The target is the HicB-like antitoxin of toxin-antitoxin system domain-containing protein, from bacteria.

Target sequence, possibly one domain of the protein: MKRQYLVRIDKDVDSDWGASVPDLPGCVATGKTIDVALRRIESAIELHLRGLREDGIRVPPPRQRAVRPHRTPKQVRFYATVEVAA

Starting minibinder sequence: MESEEEREERINRIKERLAEEVEERLERLKAEGKLNKEAIEAIMEEAKKELEEAGLSPNMVRVILGLLLKIAYSIYPNEEDAEEIQRKFLINN

Here is the predicted structure of the unmutated complex.
């Protein structure tokens, strides 16, 4: 089964790339490149969902929504849908 | 047979080159008075095809397109147009 989550991608000037999932609190990852950050957040989502199922907690459905682009010119922040096998 | 490290480097090179090229195109269009939603959509569609032809996963294509839209918004800060482009390229309905 495949699930789609909105993922926030961000980076400050001297930081690694960050990824977080608004619909899955605590599901975060970082990476020195955008590819590493994406692969790690994909894995983090899968692990997070497995933990919920093992605890008998219903997996929350992903919420798809448009979000306003980040307005700060020095920070990178944007959203994109990430699909994972659940 | 591409190693994981080689793949990461290739993807990073593609991202950096494309971001530079797109930024230059957007600035040129702005200077010429030709920058609008349709021009940005055309650039995004061209980038999407290039990324797909390079063999990047659908997730990676969307993420890199997200970076390109952030660049476009910095140059063309139209919130309504950015939201429409975001829905078209980055968010599944």
């Amino acid at each position: 089964m495949k699930r789609q989550y909105l993922v926030r991608i961000d980076k400050d000037v001297d930081s690694d790339w960050g990824a977080s999932v608004p619909d899955l609190p605590g599901c975060v990852a970082t990476g020195k490149t955008i590819d590493v950050a994406l692969r790690r957040i994909e894995s983090a989502i899968e692990l997070h969902l497995r933990g919920l199922r093992e605890d008998g907690i219903r997996v929350p459905p992903p919420r798809q929504r448009a979000v306003r682009p980040h307005r700060t010119p020095k920070q990178v922040r944007f959203y994109a849908t990430v699909e994972v096998a659940a | 047979m591409e190693s994981e490290e080689e793949r990461e480097e290739r993807i990073n090179r593609i991202k950096e080159r494309l971001a530079e090229e797109v930024e230059e195109r957007l600035e040129r269009l702005k200077a010429e008075g030709k920058l609008n939603k349709e021009a940005i959509e055309a650039i995004m569609e061209e980038a999407k095809k290039e990324l797909e032809e390079a063999g990047l996963s659908p997730n990676m294509v969307r993420v890199i397109l997200g970076l390109l839209l952030k660049i476009a918004y910095s140059i063309y800060p139209n919130e309504e147009d950015a939201e429409e482009i975001q829905r078209k390229f980055l968010i599944n309905n």

All structures and outcomes here are computed, and none has been checked by experiment.

## Candidate 1: N92L

Q: Binder N92, in the terminal loop, hydrogen-bonds through its backbone to target T81. What does N92L do?

A: The ranking is about the same, so the starting design remains the baseline. Leucine keeps the bond and rests against target Q4 and T81. A bond made by the backbone probably depends little on the side chain.

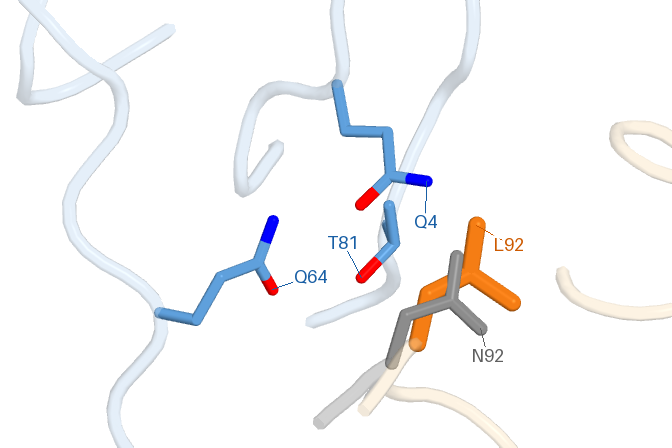
N92L near target Q4, Q64 and T81, with the old side chain gray, the new one orange and target residues blue. These views use one predicted model apiece and draw its polar contacts as dashes; the text follows the consensus of the predictions, so the two can differ.

## Candidate 2: N59D

Q: Binder N59, in helix 3, lies against target L38, V82 and E83, and hydrogen-bonds to E42 and the E83 backbone. How does N59D fare?

A: It ranks far lower, and the binder cannot be placed reliably. Aspartate lacks the amide's hydrogen-bond donor and would bring negative charge near two glutamates, which likely explains the drop.

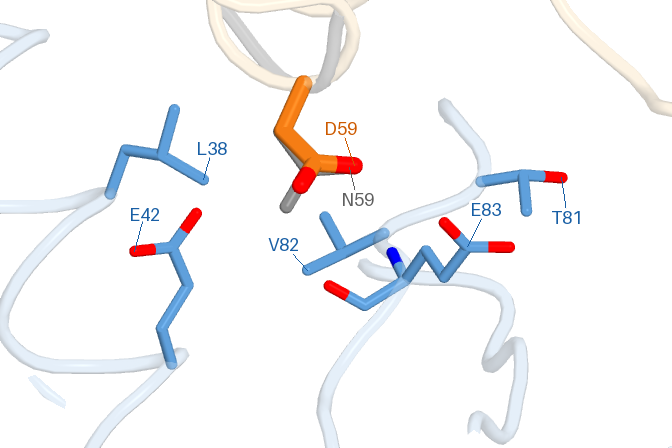
N59D overlaid on the baseline pose, with target L38, E42, V82 and E83.

## Candidate 3: L90D

Q: Binder L90, in helix 4, makes backbone hydrogen bonds with target T81. What follows from L90D?

A: The change is computed to be strongly unfavorable, and no dependable binding arrangement emerges. One plausible reason is the cost of shielding a charged group from water so close to the target's strand.

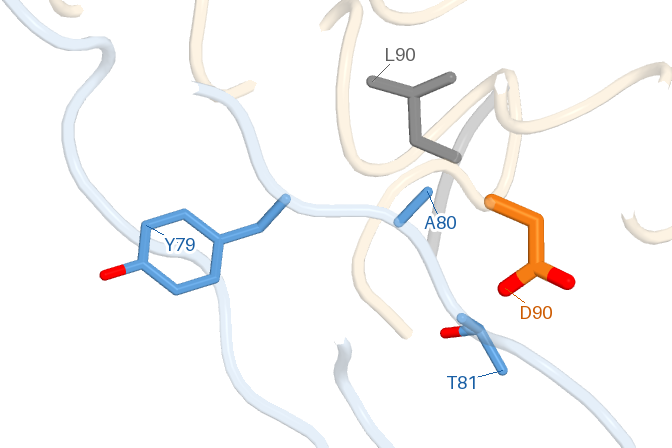
L90D superimposed on the baseline pose, beside target Y79, A80 and T81.

## Candidate 4: R62F

Q: Binder R62, in helix 3, leans on target T81 and hydrogen-bonds to its backbone. What about R62F?

A: This is expected to reduce affinity sharply. Phenylalanine only grazes target A80 and T81. Its ring cannot donate a hydrogen bond, and new bonds from binder S74 and N92 apparently do not compensate.

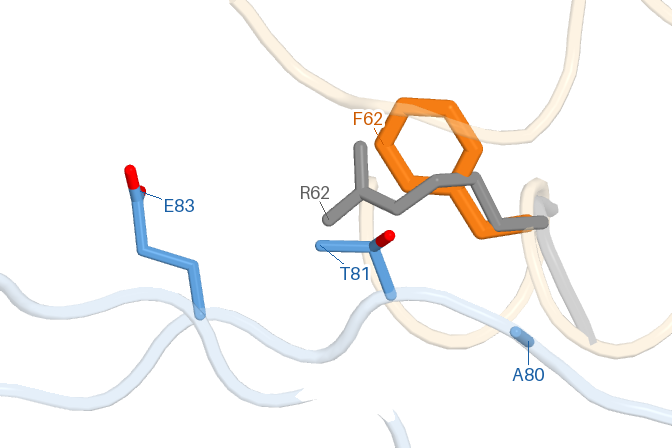
R62F with target A80, T81 and E83.

## Candidate 5: L90Y

Q: How does L90Y compare, placing an aromatic ring where the binder's backbone bonds to target T81?

A: It is roughly level with the baseline and is not kept. Tyrosine makes only faint contact with target T81, and the backbone bonds are lost. The contacts do not explain why this costs so little.

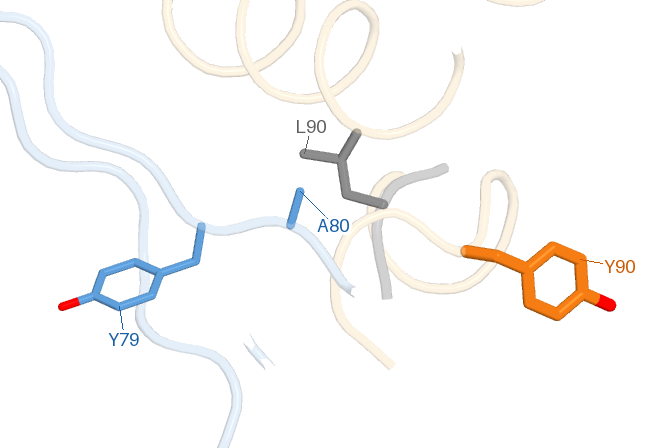
L90Y next to target Y79 and A80.

## Candidate 6: M60W

Q: Binder M60, in helix 3, sits against I34, D35 and L38 on a target helix. What is the effect of M60W?

A: The candidate ranks much lower. Tryptophan reaches the same residues and adds a hydrogen bond to target D35, but binder E4, E8 and I11 lose packing against that helix. The bulky ring may wedge binder helix 1 away.

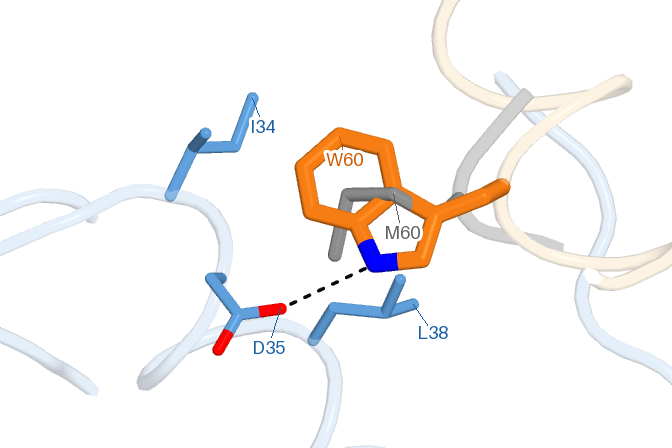
M60W among target I34, D35 and L38.

## Candidate 7: N59H

Q: What happens when N59H replaces the binder amide that bonds to target E42 and the E83 backbone?

A: A large reduction in affinity is expected, and the binder's placement becomes uncertain. Histidine can donate hydrogen bonds, but its ring probably cannot reproduce asparagine's geometry.

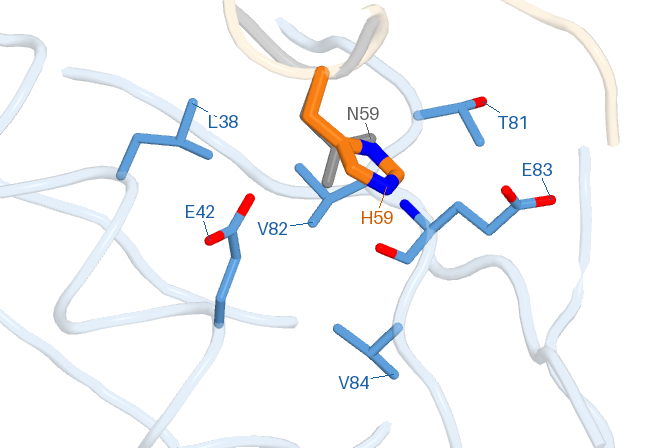
N59H laid over the baseline pose, with target L38, E42, V82 and E83.

## Candidate 8: G66K

Q: Binder G66, in helix 3, just brushes target F78. Where does G66K rank?

A: Far below the baseline. Lysine contacts target F78 and bonds to the Y79 backbone, while binder Q86 and L90 lose bonds to the backbones of target V67 and T81. A long side chain may prevent the close approach that glycine allows.

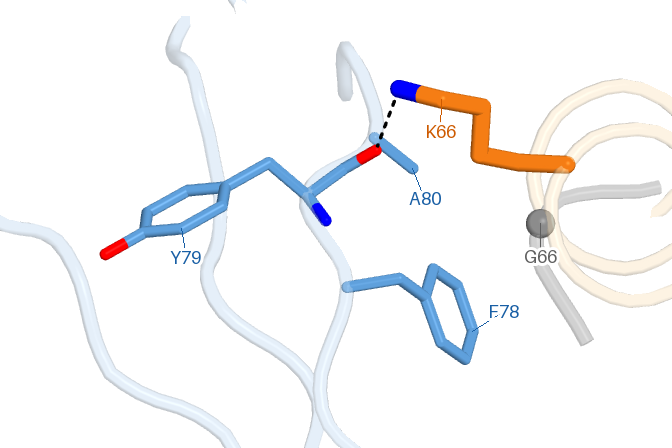
G66K alongside target F78, Y79 and A80.

## Candidate 9: L67M

Q: Binder L67, in helix 3, rests on target F78. Does L67M alter the ranking?

A: Hardly, and leucine stays. Methionine meets the same ring, suggesting that either hydrophobic side chain covers it adequately.

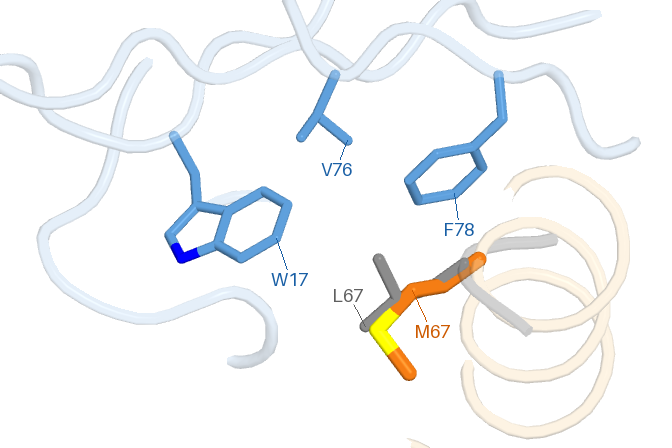
L67M with target W17, V76 and F78.

## Candidate 10: L90H

Q: L90H puts a polar ring on the binder residue whose backbone pairs with target T81. What is the result?

A: It is computed to be highly unfavorable, leaving no trustworthy model of the complex. Since tyrosine is tolerated, histidine's greater polarity is a likelier cause than its size.

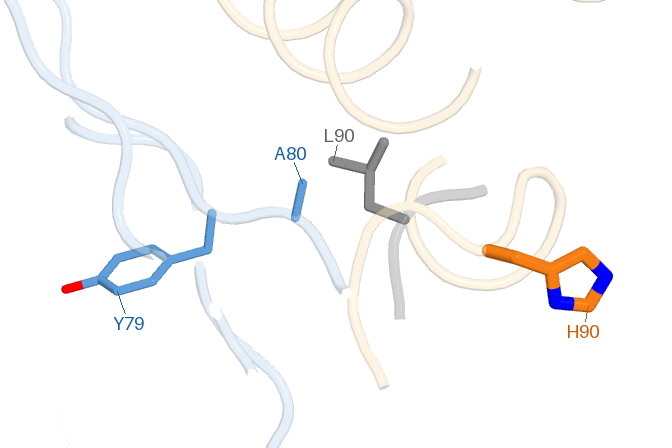
L90H near target Y79 and A80.

## Candidate 11: N59F

Q: Besides its hydrogen bonds, binder N59 touches the hydrophobic target residues L38 and V82. How does N59F do?

A: It ranks far lower, with no well-defined position on the target. Phenylalanine offers no side-chain hydrogen bonds and is probably too large for the site.

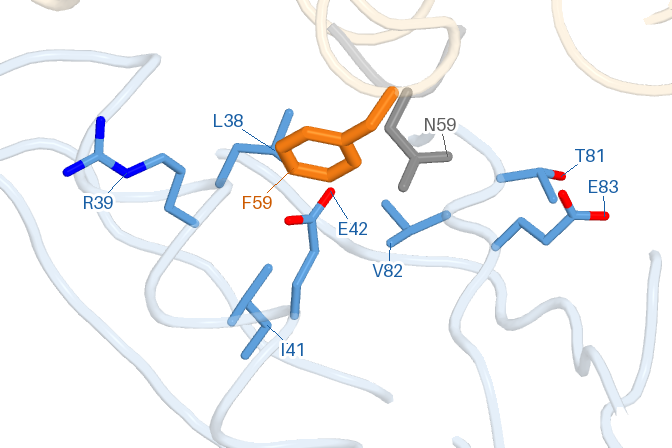
N59F overlaid on the baseline pose, with target L38, E42, V82 and E83.

## Candidate 12: L90V

Q: L90V shortens the binder side chain at the backbone pairing with target T81. What comes of it?

A: The change is expected to enhance affinity and enters the baseline. Valine preserves the backbone-to-backbone bond and settles against target A80, while the backbone of binder I91 gains a bond to target T81. A compact hydrophobic group seems to fit well beside this strand.

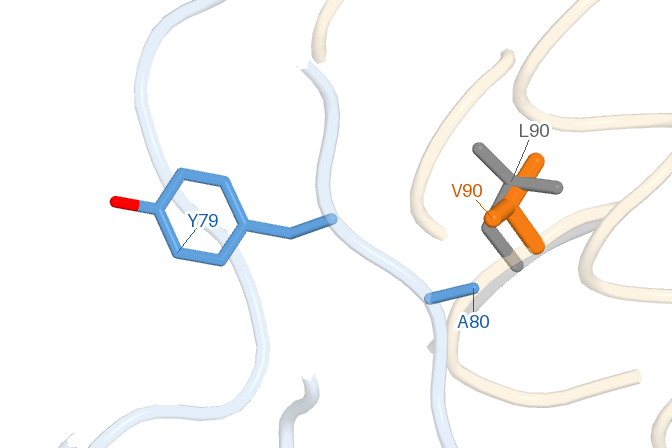
L90V beside target Y79 and A80.

## Candidate 13: N59D

Q: With V90 in place, binder N59 still bonds to target E42 and the E83 backbone. How does N59D behave in this setting?

A: Again it ranks much lower. Aspartate touches target L38 but loses both bonds and sits near the negative E42, supporting the idea that this site needs a donor and repels an acid.

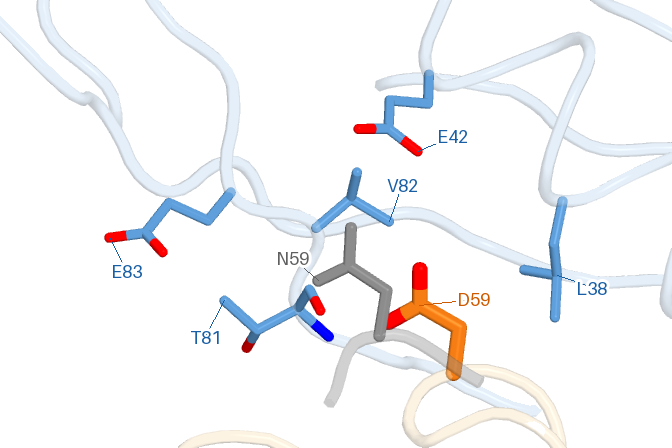
N59D among target L38, E42, V82 and E83.

## Candidate 14: E8Q

Q: Binder E8, in helix 1, touches target V36 and forms a salt bridge with R39, close to the like-charged D35. What does E8Q do?

A: Its computed effect is about neutral, and glutamate is retained. Glutamine keeps only the contact with target V36. Losing an attraction and a repulsion together may roughly cancel out.

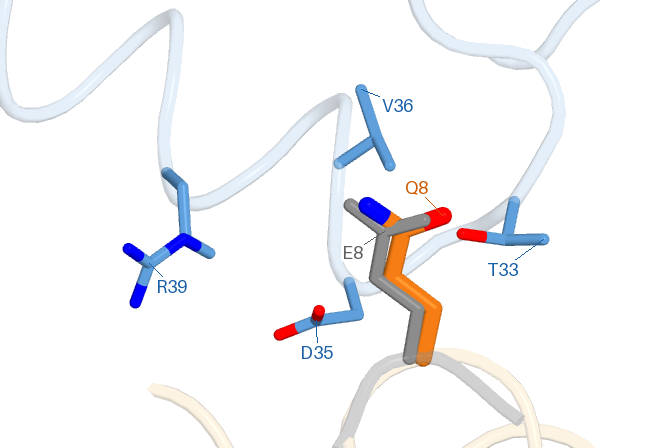
E8Q with target T33, D35, V36 and R39.

## Candidate 15: V63S

Q: Binder V63, in helix 3, nestles among target I34, L38 and F78. How does V63S compare?

A: Predicted affinity falls steeply, and the binding arrangement is no longer clear. Small, polar serine would likely leave this hydrophobic patch poorly filled.

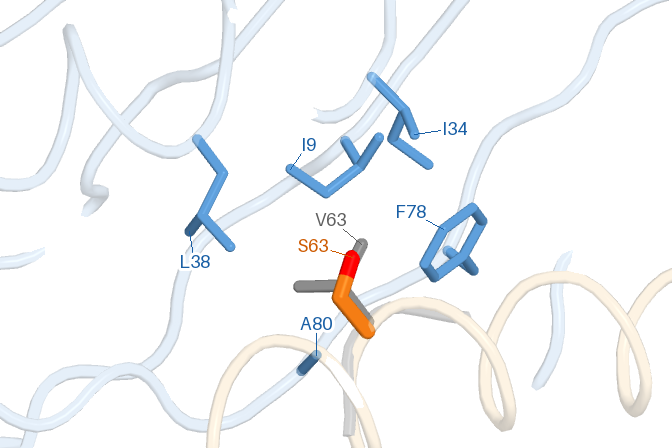
V63S superimposed on the baseline pose, with target I9, I34, L38, F78 and A80.

## Candidate 16: I91L

Q: In the baseline, binder loop residue I91 contacts target R65 and A66, and its backbone bonds to T81. What about I91L?

A: The ranking is essentially unchanged, so isoleucine remains. Leucine trades those interactions for contact with target A80, which suggests the loop has more than one comparable arrangement.

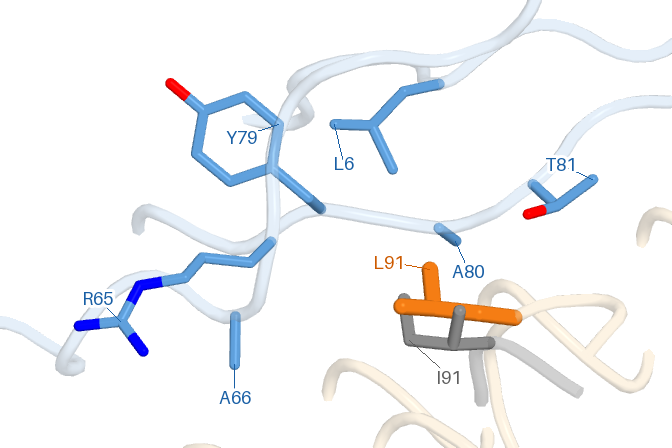
I91L near target L6, R65, A66, A80 and T81.

## Candidate 17: K70S

Q: Binder K70, in helix 3, only skims target H70, T72, Q75, R77 and F78. What is the effect of K70S?

A: It is computed to be favorable and joins L90V in the baseline. Serine itself makes little contact, but binder I71 now meets target R71, and binder Y73 shifts from target R71 to R68. Binder E8 gains contact with target T33 and loses its salt bridge to R39. Removing a long, positive side chain near the target's arginines may ease crowding or repulsion.

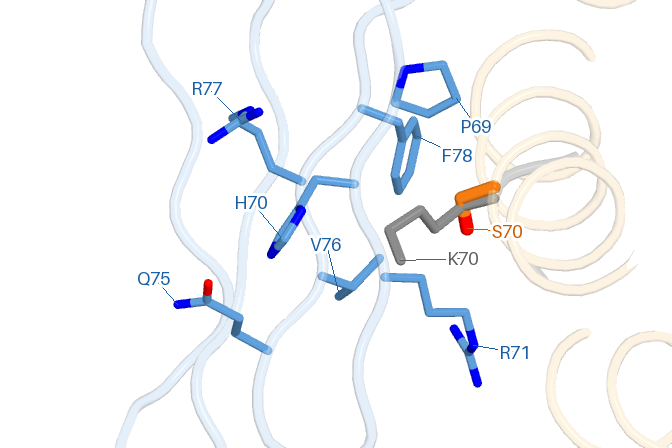
K70S with the target stretch P69 to R71 and Q75 to F78.

## Candidate 18: M60L

Q: Binder M60 still lies against target I34, D35 and L38. Where does M60L rank?

A: About even with the baseline, which keeps methionine. Leucine holds on to target D35 and L38 but loses I34. Unlike tryptophan, it is presumably small enough to fit between the helices.

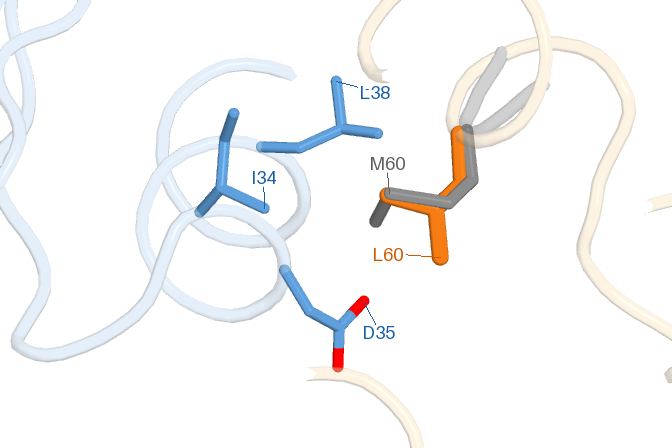
M60L beside target I34, D35 and L38.

## Candidate 19: L67Y

Q: Binder L67 has target F78 as its packing partner. What follows from L67Y?

A: Expected affinity is much the same, and the change is not adopted. Tyrosine extends to target W17, R71 and V76 as well as F78, while binder E83 and Q86 lose contact with target A66. The gains and losses may offset each other.

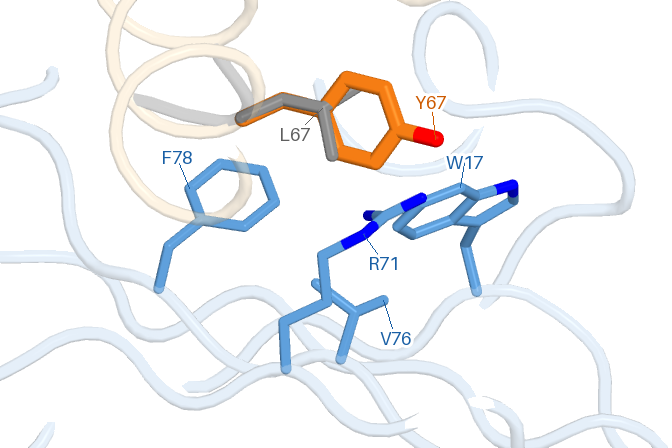
L67Y among target W17, R71, V76 and F78.

## The final design

The best design carries L90V and K70S, and it ranks far higher than the start, with a confidently predicted interface.

Final sequence: MESEEEREERINRIKERLAEEVEERLERLKAEGKLNKEAIEAIMEEAKKELEEAGLSPNMVRVILGLLLSIAYSIYPNEEDAEEIQRKFVINN

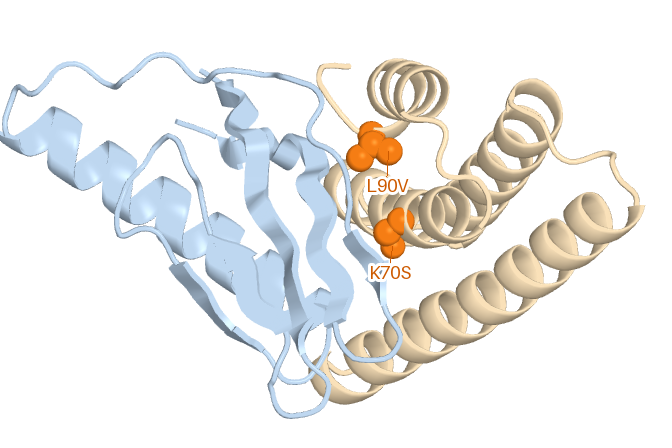
The final complex, with the target pale blue, the binder pale orange and the side chains that differ from the start as orange spheres.

## What this target wants

The predictions favor an interface built around binder helix 3. Position 59 calls for asparagine, whose small amide bonds to target E42 and the E83 backbone. Binder position 62 favors a donor such as arginine for the target T81 backbone, and position 63 a hydrophobic side chain against target I34, L38 and F78. On the binder, methionine or leucine suits position 60, glycine is preferred to lysine at 66, and serine is preferred to lysine at 70.

In binder helix 4, the predictions favor compact, hydrophobic valine at 90, against target A80 and with its backbone paired to T81. Binder positions 8, 67, 91 and 92 tolerate the changes tried.

The predictions argue against giving the binder an acid or ring at 59, tryptophan at 60, phenylalanine at 62, serine at 63, or aspartate or histidine at 90. Added contacts at one position do not ensure higher predicted affinity, especially when others are lost elsewhere.